# A Nanobody on an ABM Domain: Reading an Interface Through Its Substitutions

The target is an ABM domain-containing protein from Methanomicrobiales, and the binder is a nanobody. Every structure and every outcome described here was computed; none was measured in a laboratory.

Target sequence: MPGIPDTPPRTRSPWPGRCSLEILVMPTIAPLAHIVTLTIRVRPAFIDRMRVIAHELLVSSRKEDGCIIYLTAESTETGGLFLITSVWRDQQAYETHRYSPYVRAFESQIAPEVLHGAASSKTWRNLG

Starting nanobody: EVQLVESGGGLVQAGGSLRLSCVASGINISDNLMAWYRQPPGNERDWVATILDDNTKYADSVKGRFTVSRDNAKNTLYLQMNSLEPEDTATYYCWDFYNNIWGQGTLVTVSS

Backbone model:
């Protein structure tokens, strides 16, 4: 009964090249990791659209080879306030992301919608 | 140190024109999303115009009258304001979106 040839090999996983030892060790973020936060407060009428485009931005960003962590969040306390926290392999990986067409499209959509200029991008030193 | 310094404001008659300048130091404006905001007396800052690469956007209240542009060699952002109306009276600020850096502002007063 040849059921086995139709199934993918058990050694194929969604993580190429993994050994089980990598799973058992919490990875240390590299000393050169580039850490960025972006906070943006948008006008109330734009909140629902912002949820959609922030999610699309997250999906696209996580596909980039240099992206270690990408999180988007919405404040539970301040209406229309969003946080994007990201960690990149190095500064060059972040610059590749920042100048990509999909990030530029995101920027162009939100800039007119930022409430009273309430947006901030900050970089952070990795403390390990 | 990142600085943005606006200039070119003043008193102008309705129907007149002014060009505002924003000289940047410590950043390269060609790489960043730059914007103009204005704060009318007694009101909050409101968006006026945005430039990123060659793409520009304008608030409905200024479309067709205002033009944002930049001179990358001088690291300077401009706002050309034509057909000025008294409702355009405000302090105008240039803004670097990602660094959250504002200039000191330049006052434009449009008299009837």
């Amino acid at each position: 009964m040849p059921g086995i040839p139709d199934t993918p090999p058990r050694t194929r996983s969604p993580w190429p090249g993994r050994c089980s030892l990598e799973i058992l060790v919490m990875p240390t973020i590299a000393p050169l990791a580039h850490i960025v936060t972006l906070t943006i407060r948008v006008r109330p009428a734009f909140i629902d659209r912002m949820r959609v485009i922030a999610h699309e931005l997250l999906v696209s960003s996580r596909k980039e080879d240099g992206c270690i962590i990408y999180l988007t969040a919405e404040s539970t306390e301040t209406g229309g306030l969003f946080l994007i926290t990201s960690v990149w392999r190095d500064q060059q990986a972040y610059e590749t992301h920042r100048y990509s067409p999909y990030v530029r499209a995101f920027e162009s959509q939100i800039a007119p919608e930022v409430l009273h200029g309430a947006a901030s991008s900050k970089t952070w030193r990795n403390l390990g | 140190e990142v600085q943005l310094v606006e200039s070119g404001g003043g008193l102008v008659q309705a129907g007149g024109s002014l060009r505002l300048s924003c000289v940047a130091s410590g950043i390269n404006i060609s790489d960043n999303l730059m914007a103009w905001y204005r704060q009318p007396p007694g009101n909050e800052r409101d968006w006026v115009a945005t430039i990123l690469d060659d793409n520009t956007k304008y608030a409905d209240s200024v479309k067709g009258r205002f033009t944002v542009s930049r001179d990358n060699a001088k690291n300077t952002l401009y706002l050309q304001m034509n057909s000025l109306e008294p409702e355009d009276t405000a302090t105008y600020y240039c803004w670097d979106f990602y660094n959250n850096i504002w200039g000191q502002g330049t006052l434009v007063t449009v008299s009837s």

Residues are numbered sequentially along each chain, not by an antibody scheme. The starting design, which served as the first baseline, sat across a target surface built from helical residues, neighboring strand residues and a loop around Val114 to Gly117.

All three CDRs took part. In CDR1, the binder's Asp31 touched the target's Tyr99, Asn32 hydrogen-bonded to Arg98, and Leu33 lay against Glu107 and Ala111. In CDR2, Leu52 rested on Arg104, Asp53 formed a salt bridge with the same arginine, and Lys57 hydrogen-bonded to the backbone of Ser108. In CDR3, Trp95 met Val114 and Ala119, Phe97 met Ile110, Tyr98 covered Arg98 and Glu107, and Asn100 sat by Ala119 and Ser120. Framework residues Tyr37, Glu44, Arg45, Trp47 and Trp102 reached the loop and nearby Pro112.

Each variant below is compared with the baseline of its moment.

## L33Y and D53Q

This variant changed Leu33 in CDR1 and Asp53 in CDR2. It was predicted to bind more weakly, so the baseline stayed as it was. Leu33 had touched Glu107 and Ala111, while Asp53 had paired with Arg104. Neither new side chain could be placed reliably. Glutamine has no charge to offer Arg104, which may have contributed, but the two effects cannot be separated.

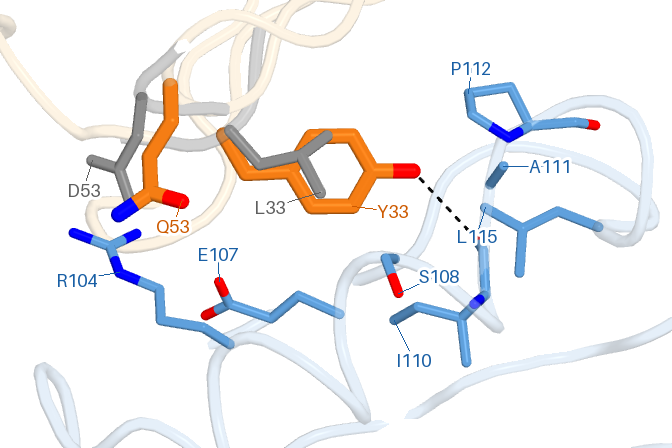
L33Y and D53Q, with old side chains gray, new ones orange, and target residues including Arg104, Glu107 and Ala111 blue. Only one of the repeated predictions is pictured each time, with dashes for its possible hydrogen bonds; the text goes by what most predictions agree on, which may be fewer bonds.

## D31K and N100S

Here Asp31 in CDR1 became lysine and Asn100 in CDR3 became serine. The pair was predicted to strengthen binding and became the new baseline. Lys31 still touched Tyr99, and its backbone gained a hydrogen bond to Arg104. Ser100 kept its contact with Ser120, gave up Ala119, and hydrogen-bonded to the backbone of Ser121. Tyr37 lost its hydrogen bond to the backbone of Val114. Serine's small polar side chain may suit this strand, though the predicted gain belongs to the pair.

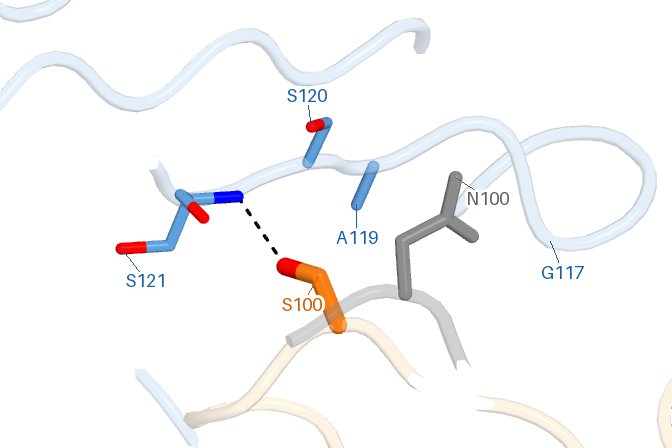
N100S beside the target's Ala119, Ser120 and Ser121.

## T50I

This substitution replaced Thr50 in CDR2, which rested against Ala111. The variant was predicted to bind more weakly, and the baseline was kept. Ile50 made only slight contact with Ile110 and Ala111, and the whole nanobody shifted. Leu33 exchanged Ala111 for Ile110, Leu52 gained Glu107 and Trp102 gained Ala118, while Tyr37 lost Gly117 and Glu44 lost His116. The added greasy bulk may have disturbed the fit against this baseline.

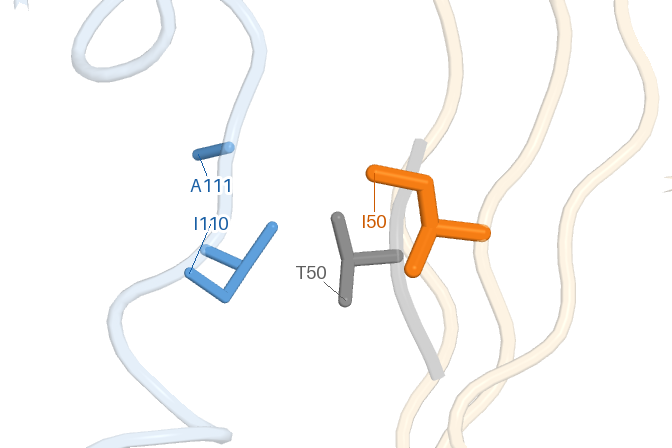
T50I near the target's Ile110 and Ala111.

## L52Y

Leu52, in CDR2, was exchanged for tyrosine. Binding was predicted to weaken greatly, leaving the baseline unchanged. The leucine had lain against Arg104; the tyrosine had no dependable placement there. A likely reason is size: an aromatic ring needs more room than leucine's compact side chain.

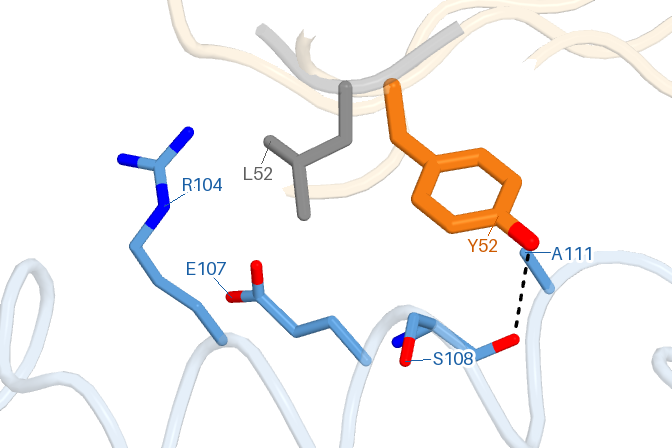
L52Y near the target's Arg104, Glu107, Ser108 and Ala111.

## N32R and S100G

This variant joined a CDR1 substitution, N32R, to a CDR3 substitution, S100G. It was predicted to bind far more weakly, and neither edit was carried forward. Asn32 had hydrogen-bonded to Arg98, and Ser100 had touched Ser120 and bonded to the backbone of Ser121. No trustworthy contacts were modelled for either replacement. Arg32 would bring a positive charge toward a positive Arg98, and glycine has no side chain with which to replace serine's bond. Either could have contributed.

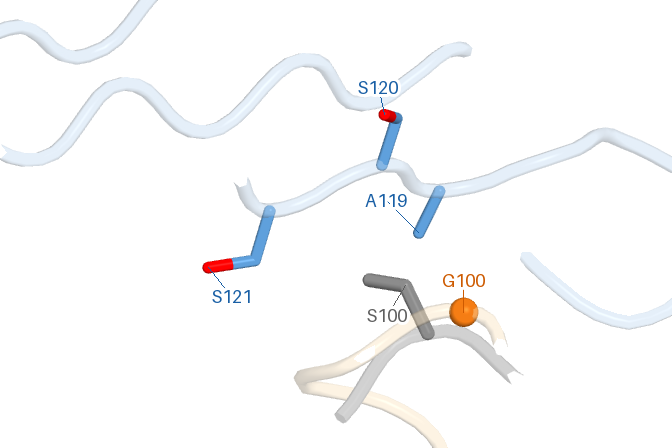
S100G beside the target's Ala119, Ser120 and Ser121.

## F97Y and S100R

Both substitutions fell in CDR3. Together they were predicted to weaken binding by a wide margin, so the baseline remained. Phe97 had been resting on Glu107, and Ser100 had held its place by Ser120 and Ser121. Neither Tyr97 nor Arg100 settled into a convincing position. Arginine is much larger than serine and may not fit the same space, but the share owed to F97Y is unknown.

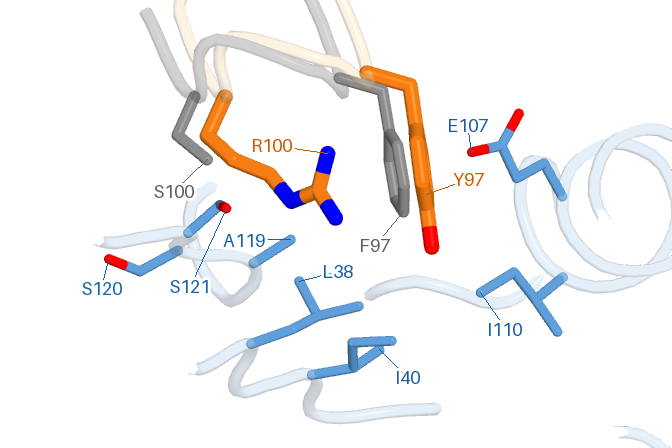
F97Y and S100R near target residues including Leu38, Glu107, Ser120 and Ser121.

## L52F

Position 52 in CDR2 was changed again, this time to phenylalanine. The variant was predicted to bind much more weakly than the baseline, which did not change. Leu52's contact with Arg104 had no reliable counterpart in Phe52. Since phenylalanine lacks tyrosine's hydroxyl, the similar result for L52Y suggests that the bulky ring itself was the difficulty.

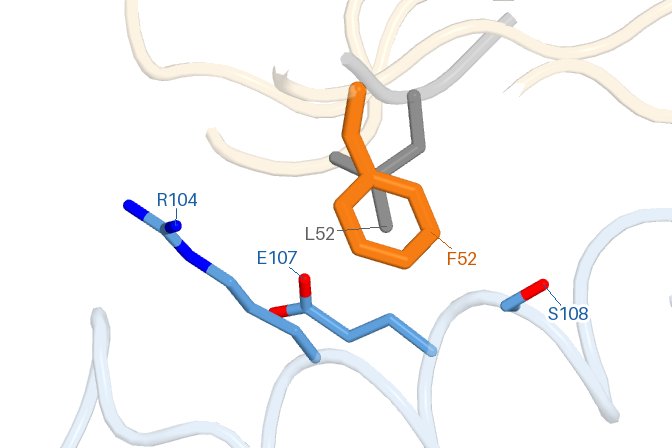
L52F near the target's Arg104, Glu107 and Ser108.

## Y98S and S100N

Two CDR3 residues changed here: Tyr98 to serine and Ser100 to asparagine. A large loss of binding was predicted, and the baseline stood. Tyr98 had covered Tyr94 and Arg98, a broad contact that a small serine could hardly reproduce. Asn100 restored the starting residue but, like Ser98, had no well-defined placement. The loss of the aromatic ring is a plausible cause, though the variant does not isolate it.

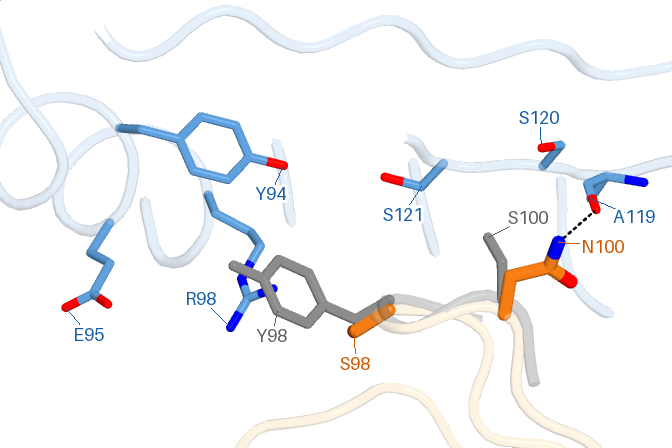
Y98S and S100N near target residues including Tyr94, Arg98, Ser120 and Ser121.

## N32E and L52I

This variant paired N32E in CDR1 with L52I in CDR2. It was predicted to bind more tightly, and both substitutions entered the baseline. Glu32 replaced asparagine's hydrogen bond to Arg98 with a salt bridge, an attraction between opposite charges. Ile52 kept Arg104 and also reached Glu107 and Ser108, while Lys57 gained a hydrogen bond to Ser108. The contacts favor both edits, but their individual contributions remain unknown.

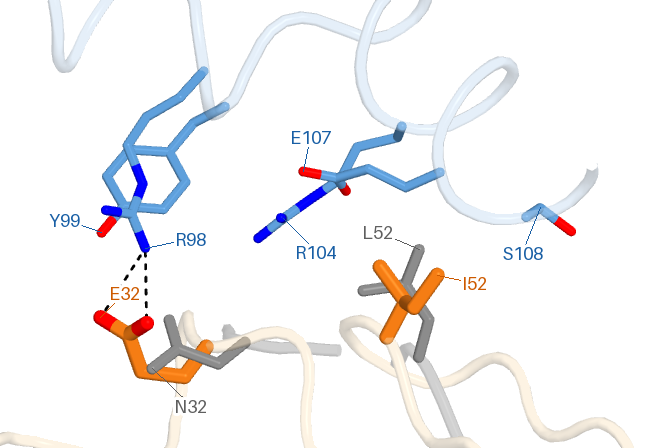
N32E and L52I near target residues including Arg98, Arg104, Glu107 and Ser108.

## L33W

Leu33, in CDR1, became tryptophan. Binding was predicted to strengthen greatly, and the substitution joined the baseline. Leucine had touched only Glu107 in this baseline; Trp33 covered Glu107, Ile110, Ala111 and Val114. Glu32 also gained a hydrogen bond and side-chain contact with Tyr99. Phe97 exchanged Ile110 for Ser120, and Lys57 lost its hydrogen bond to Ser108. The likeliest reason for the predicted gain is tryptophan's larger nonpolar surface.

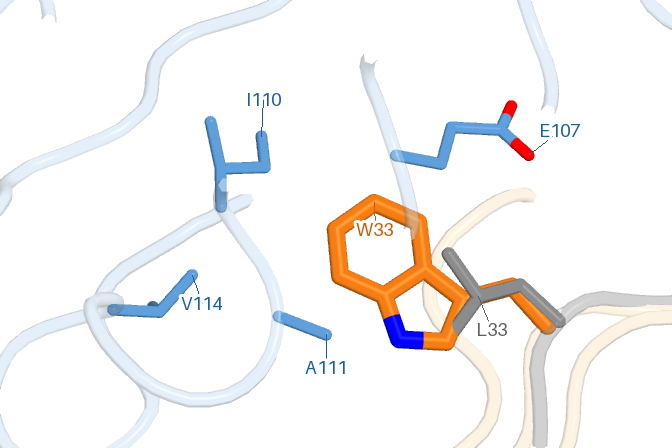
L33W near the target's Glu107, Ile110, Ala111 and Val114.

## W95Y and F97I

Two aromatic residues in CDR3 were replaced, Trp95 by tyrosine and Phe97 by isoleucine. The variant was predicted to bind far more weakly, and the baseline was retained. Trp95 had touched Ala119, while Phe97 had spread over Leu38, Ile40, Ala119, Ser120 and Ser121. Neither replacement was placed with any certainty. Both edits reduced aromatic surface, which may explain the loss, but the blame cannot be divided.

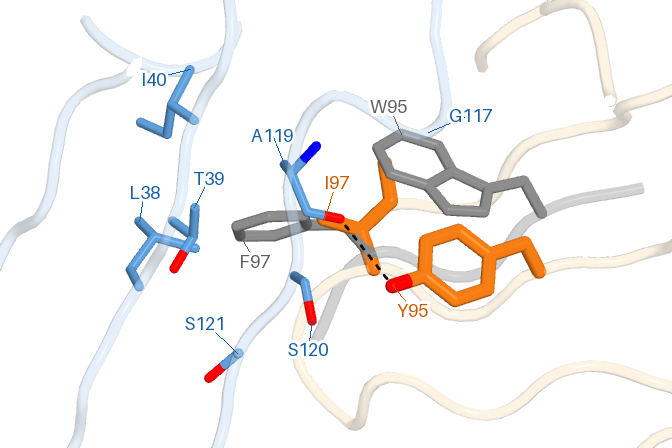
W95Y and F97I near target residues including Leu38, Ile40, Ala119 and Ser121.

## W33I and Y98F

This variant changed Trp33 in CDR1 to isoleucine and Tyr98 in CDR3 to phenylalanine. It was predicted to weaken binding severely, so neither edit was kept. Trp33 had covered four target residues, and Tyr98 had touched Arg98 and Glu107 while hydrogen-bonding to Glu107. The new side chains had no dependable positions. Isoleucine offers less surface than tryptophan, and phenylalanine has no hydroxyl for a hydrogen bond; either loss could matter.

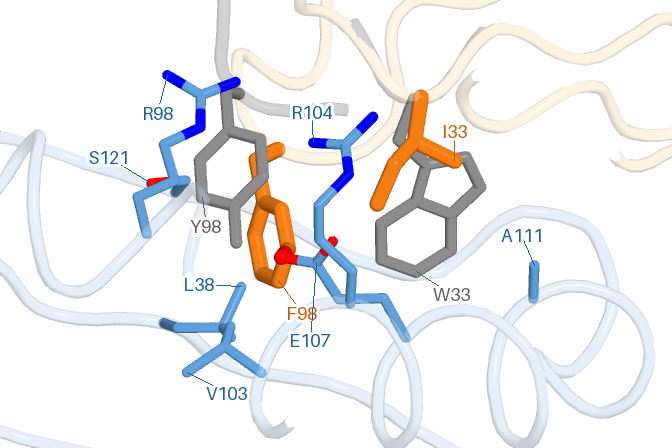
W33I and Y98F near target residues including Arg98, Glu107 and Ala111.

## T50I, with Trp33 in place

The CDR2 substitution T50I was made again, now on a baseline carrying Glu32, Trp33 and Ile52. Predicted binding was essentially unchanged, and Thr50 was kept. Ile50 held Ala111 and added Pro112, and Trp47 gained a hydrogen bond to Pro112's backbone. Against that, Tyr37 lost His116 and Asp53 lost its salt bridge with Arg104. These gains and losses may have offset one another, suggesting that a substitution's effect can depend on its surroundings.

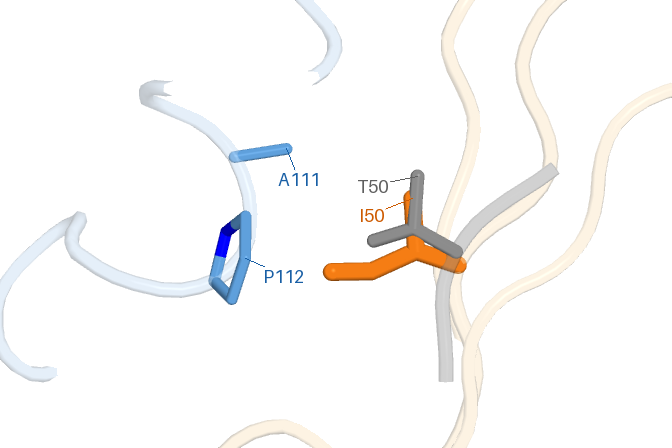
T50I near the target's Ala111 and Pro112.

## F97W

Phe97 in CDR3 was replaced by tryptophan. This was predicted to weaken binding greatly, and the baseline kept phenylalanine. Trp97 still lay against Leu38, Ile40 and Ala119 but no longer touched Ser120 or Ser121. Elsewhere, Glu32 lost its side-chain contact with Tyr99, and Glu44 lost His116. Tryptophan's extra bulk may fit this site poorly, although the lost contacts alone do not fully account for so large a drop.

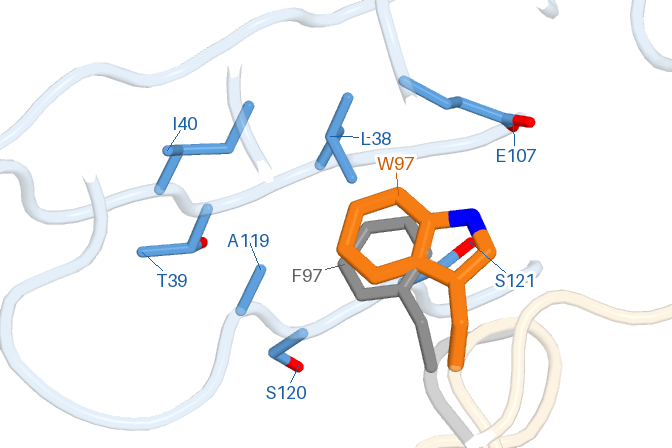
F97W near target residues including Leu38, Ile40, Ala119 and Ser120.

## D53E and F97I

This variant combined D53E in CDR2 with F97I in CDR3. It was predicted to bind far more weakly, and the baseline was unchanged. Asp53 had touched and salt-bridged Arg104, while Phe97 had covered the strand residues from Leu38 to Ser121. Neither replacement had a reliable placement. Glutamate preserves the negative charge, whereas isoleucine gives up the aromatic ring, but this variant alone cannot assign the loss.

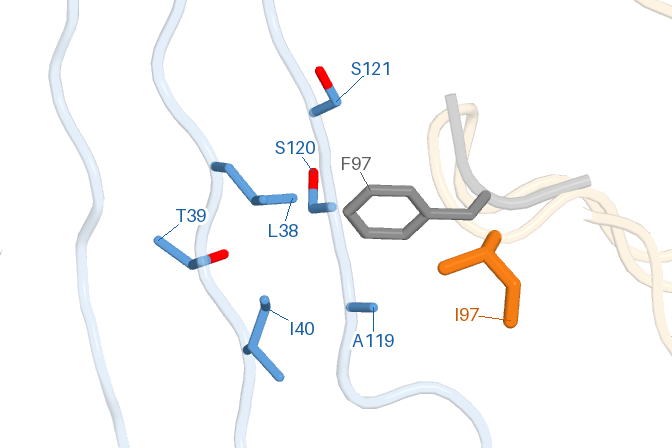
F97I near target residues including Leu38, Ile40, Ala119 and Ser120.

## D53E

Here the CDR2 substitution D53E stood alone. Predicted binding was about level with the baseline, which kept aspartate. Glu53 still touched Arg104 and formed the same salt bridge, as expected from its matching charge. Because D53E made little difference by itself, the large predicted loss in the preceding pair probably came mainly from F97I.

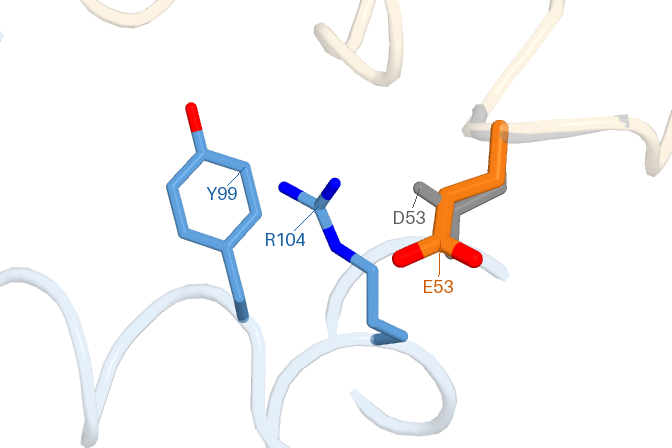
D53E near the target's Tyr99 and Arg104.

## E32W and S100T

Glu32 in CDR1 became tryptophan, and Ser100 in CDR3 became threonine. The pair was predicted to bind much more weakly, so both original residues stayed. Glu32 had a salt bridge with Arg98 and a hydrogen bond to Tyr99; Ser100 had its usual contacts with Ser120 and Ser121. No clear position emerged for either newcomer. Tryptophan cannot supply glutamate's negative charge, a plausible cause, but threonine's part is unresolved.

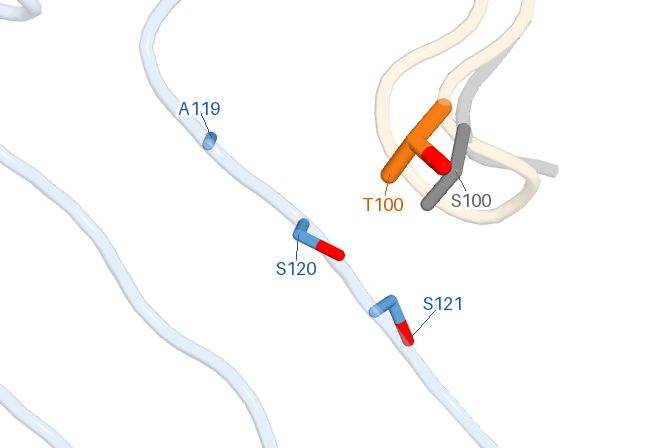
S100T beside the target's Ala119, Ser120 and Ser121.

## S100H

Ser100 in CDR3 was replaced by histidine, with nothing else changed. The variant was predicted to bind more weakly, and serine stayed in the baseline. His100 only grazed Ser120, Ser121 and Lys122, and serine's hydrogen bond to the backbone of Ser121 was gone. Histidine's larger ring probably fits this position less well.

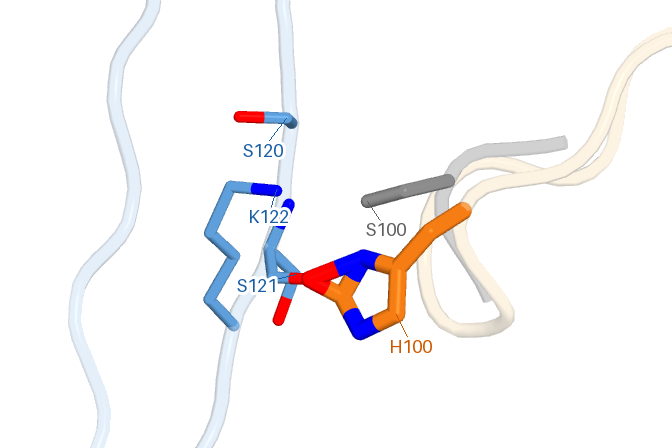
S100H near the target's Ser120, Ser121 and Lys122.

## I52D and Y98R

This variant placed aspartate at position 52 in CDR2 and arginine at position 98 in CDR3. A large weakening was predicted, and the baseline was left intact. Ile52 had rested on Arg104 and Glu107; Tyr98 had touched Arg98 and Glu107 and hydrogen-bonded to Glu107. Neither replacement could be positioned credibly. Aspartate loses isoleucine's nonpolar surface, and Arg98 of the binder would bring positive charge near the target's own Arg98. The separate effects remain unknown.

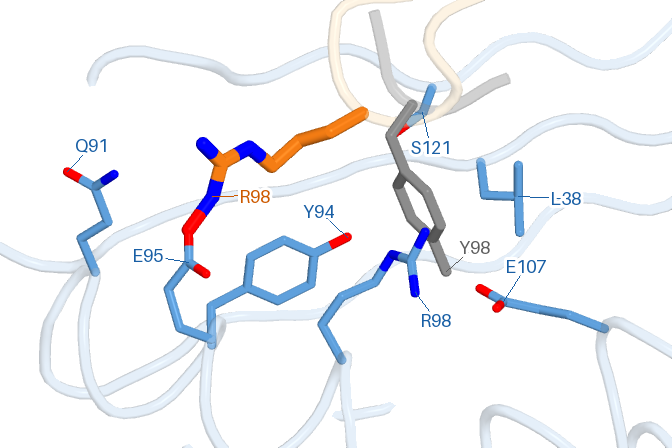
Y98R near target residues including Tyr94, Arg98 and Glu107.

## The best design

The best design was the baseline left after L33W. It differed from the starting nanobody by D31K, N32E, L33W, L52I and N100S, and was predicted to bind far more tightly.

Final nanobody: EVQLVESGGGLVQAGGSLRLSCVASGINISKEWMAWYRQPPGNERDWVATIIDDNTKYADSVKGRFTVSRDNAKNTLYLQMNSLEPEDTATYYCWDFYNSIWGQGTLVTVSS

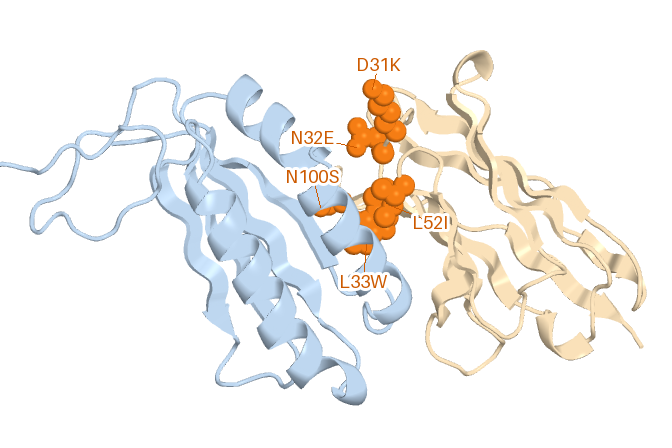
The whole complex, with the target pale blue, the nanobody pale orange, and the side chains that differ from the start shown as orange spheres.

## What this target wants from a binder

The predictions favor a large nonpolar contact at binder position 33. Tryptophan, tested alone, was predicted to outperform leucine by a wide margin while covering Glu107, Ile110, Ala111 and Val114. Tyrosine and isoleucine fared poorly there, but only alongside other edits.

Position 97 favors phenylalanine against Leu38, Ile40 and Ala119 to Ser121. Tryptophan alone was predicted to be much worse, and isoleucine is probably unsuitable too; the case against tyrosine is less certain. Position 98 appears to favor tyrosine, with contacts to Arg98 and Glu107, although each replacement came with another edit. Trp95 is likewise best retained with some caution, since its only substitution was paired.

Charge appears to matter near the target's arginines. Glutamate at position 32 suits Arg98, while arginine and tryptophan are doubtful choices, all three having been tested in pairs. At position 53, aspartate and glutamate appear interchangeable opposite Arg104; uncharged glutamine is less promising. Lysine at position 31 belonged to a favorable pair, but its own contribution is unknown.

Position 52 favors a compact nonpolar side chain: isoleucine or leucine, not phenylalanine or tyrosine. Position 100 favors serine, which is small and can hydrogen-bond to Ser121's backbone. Histidine alone was predicted to be worse, while the evidence against glycine, arginine, asparagine and threonine comes from pairs. Threonine at position 50 is a sound default, since the predicted effect of isoleucine ranged from harmful to neutral depending on the baseline.

Overall, the predictions favor broad nonpolar contact at positions 33 and 97, negative charge facing Arg98 and Arg104, and a small polar residue beside Ser121. They advise against aromatic bulk at position 52, and against assuming that a larger side chain is always an improvement: tryptophan was favored at position 33 but not at position 97.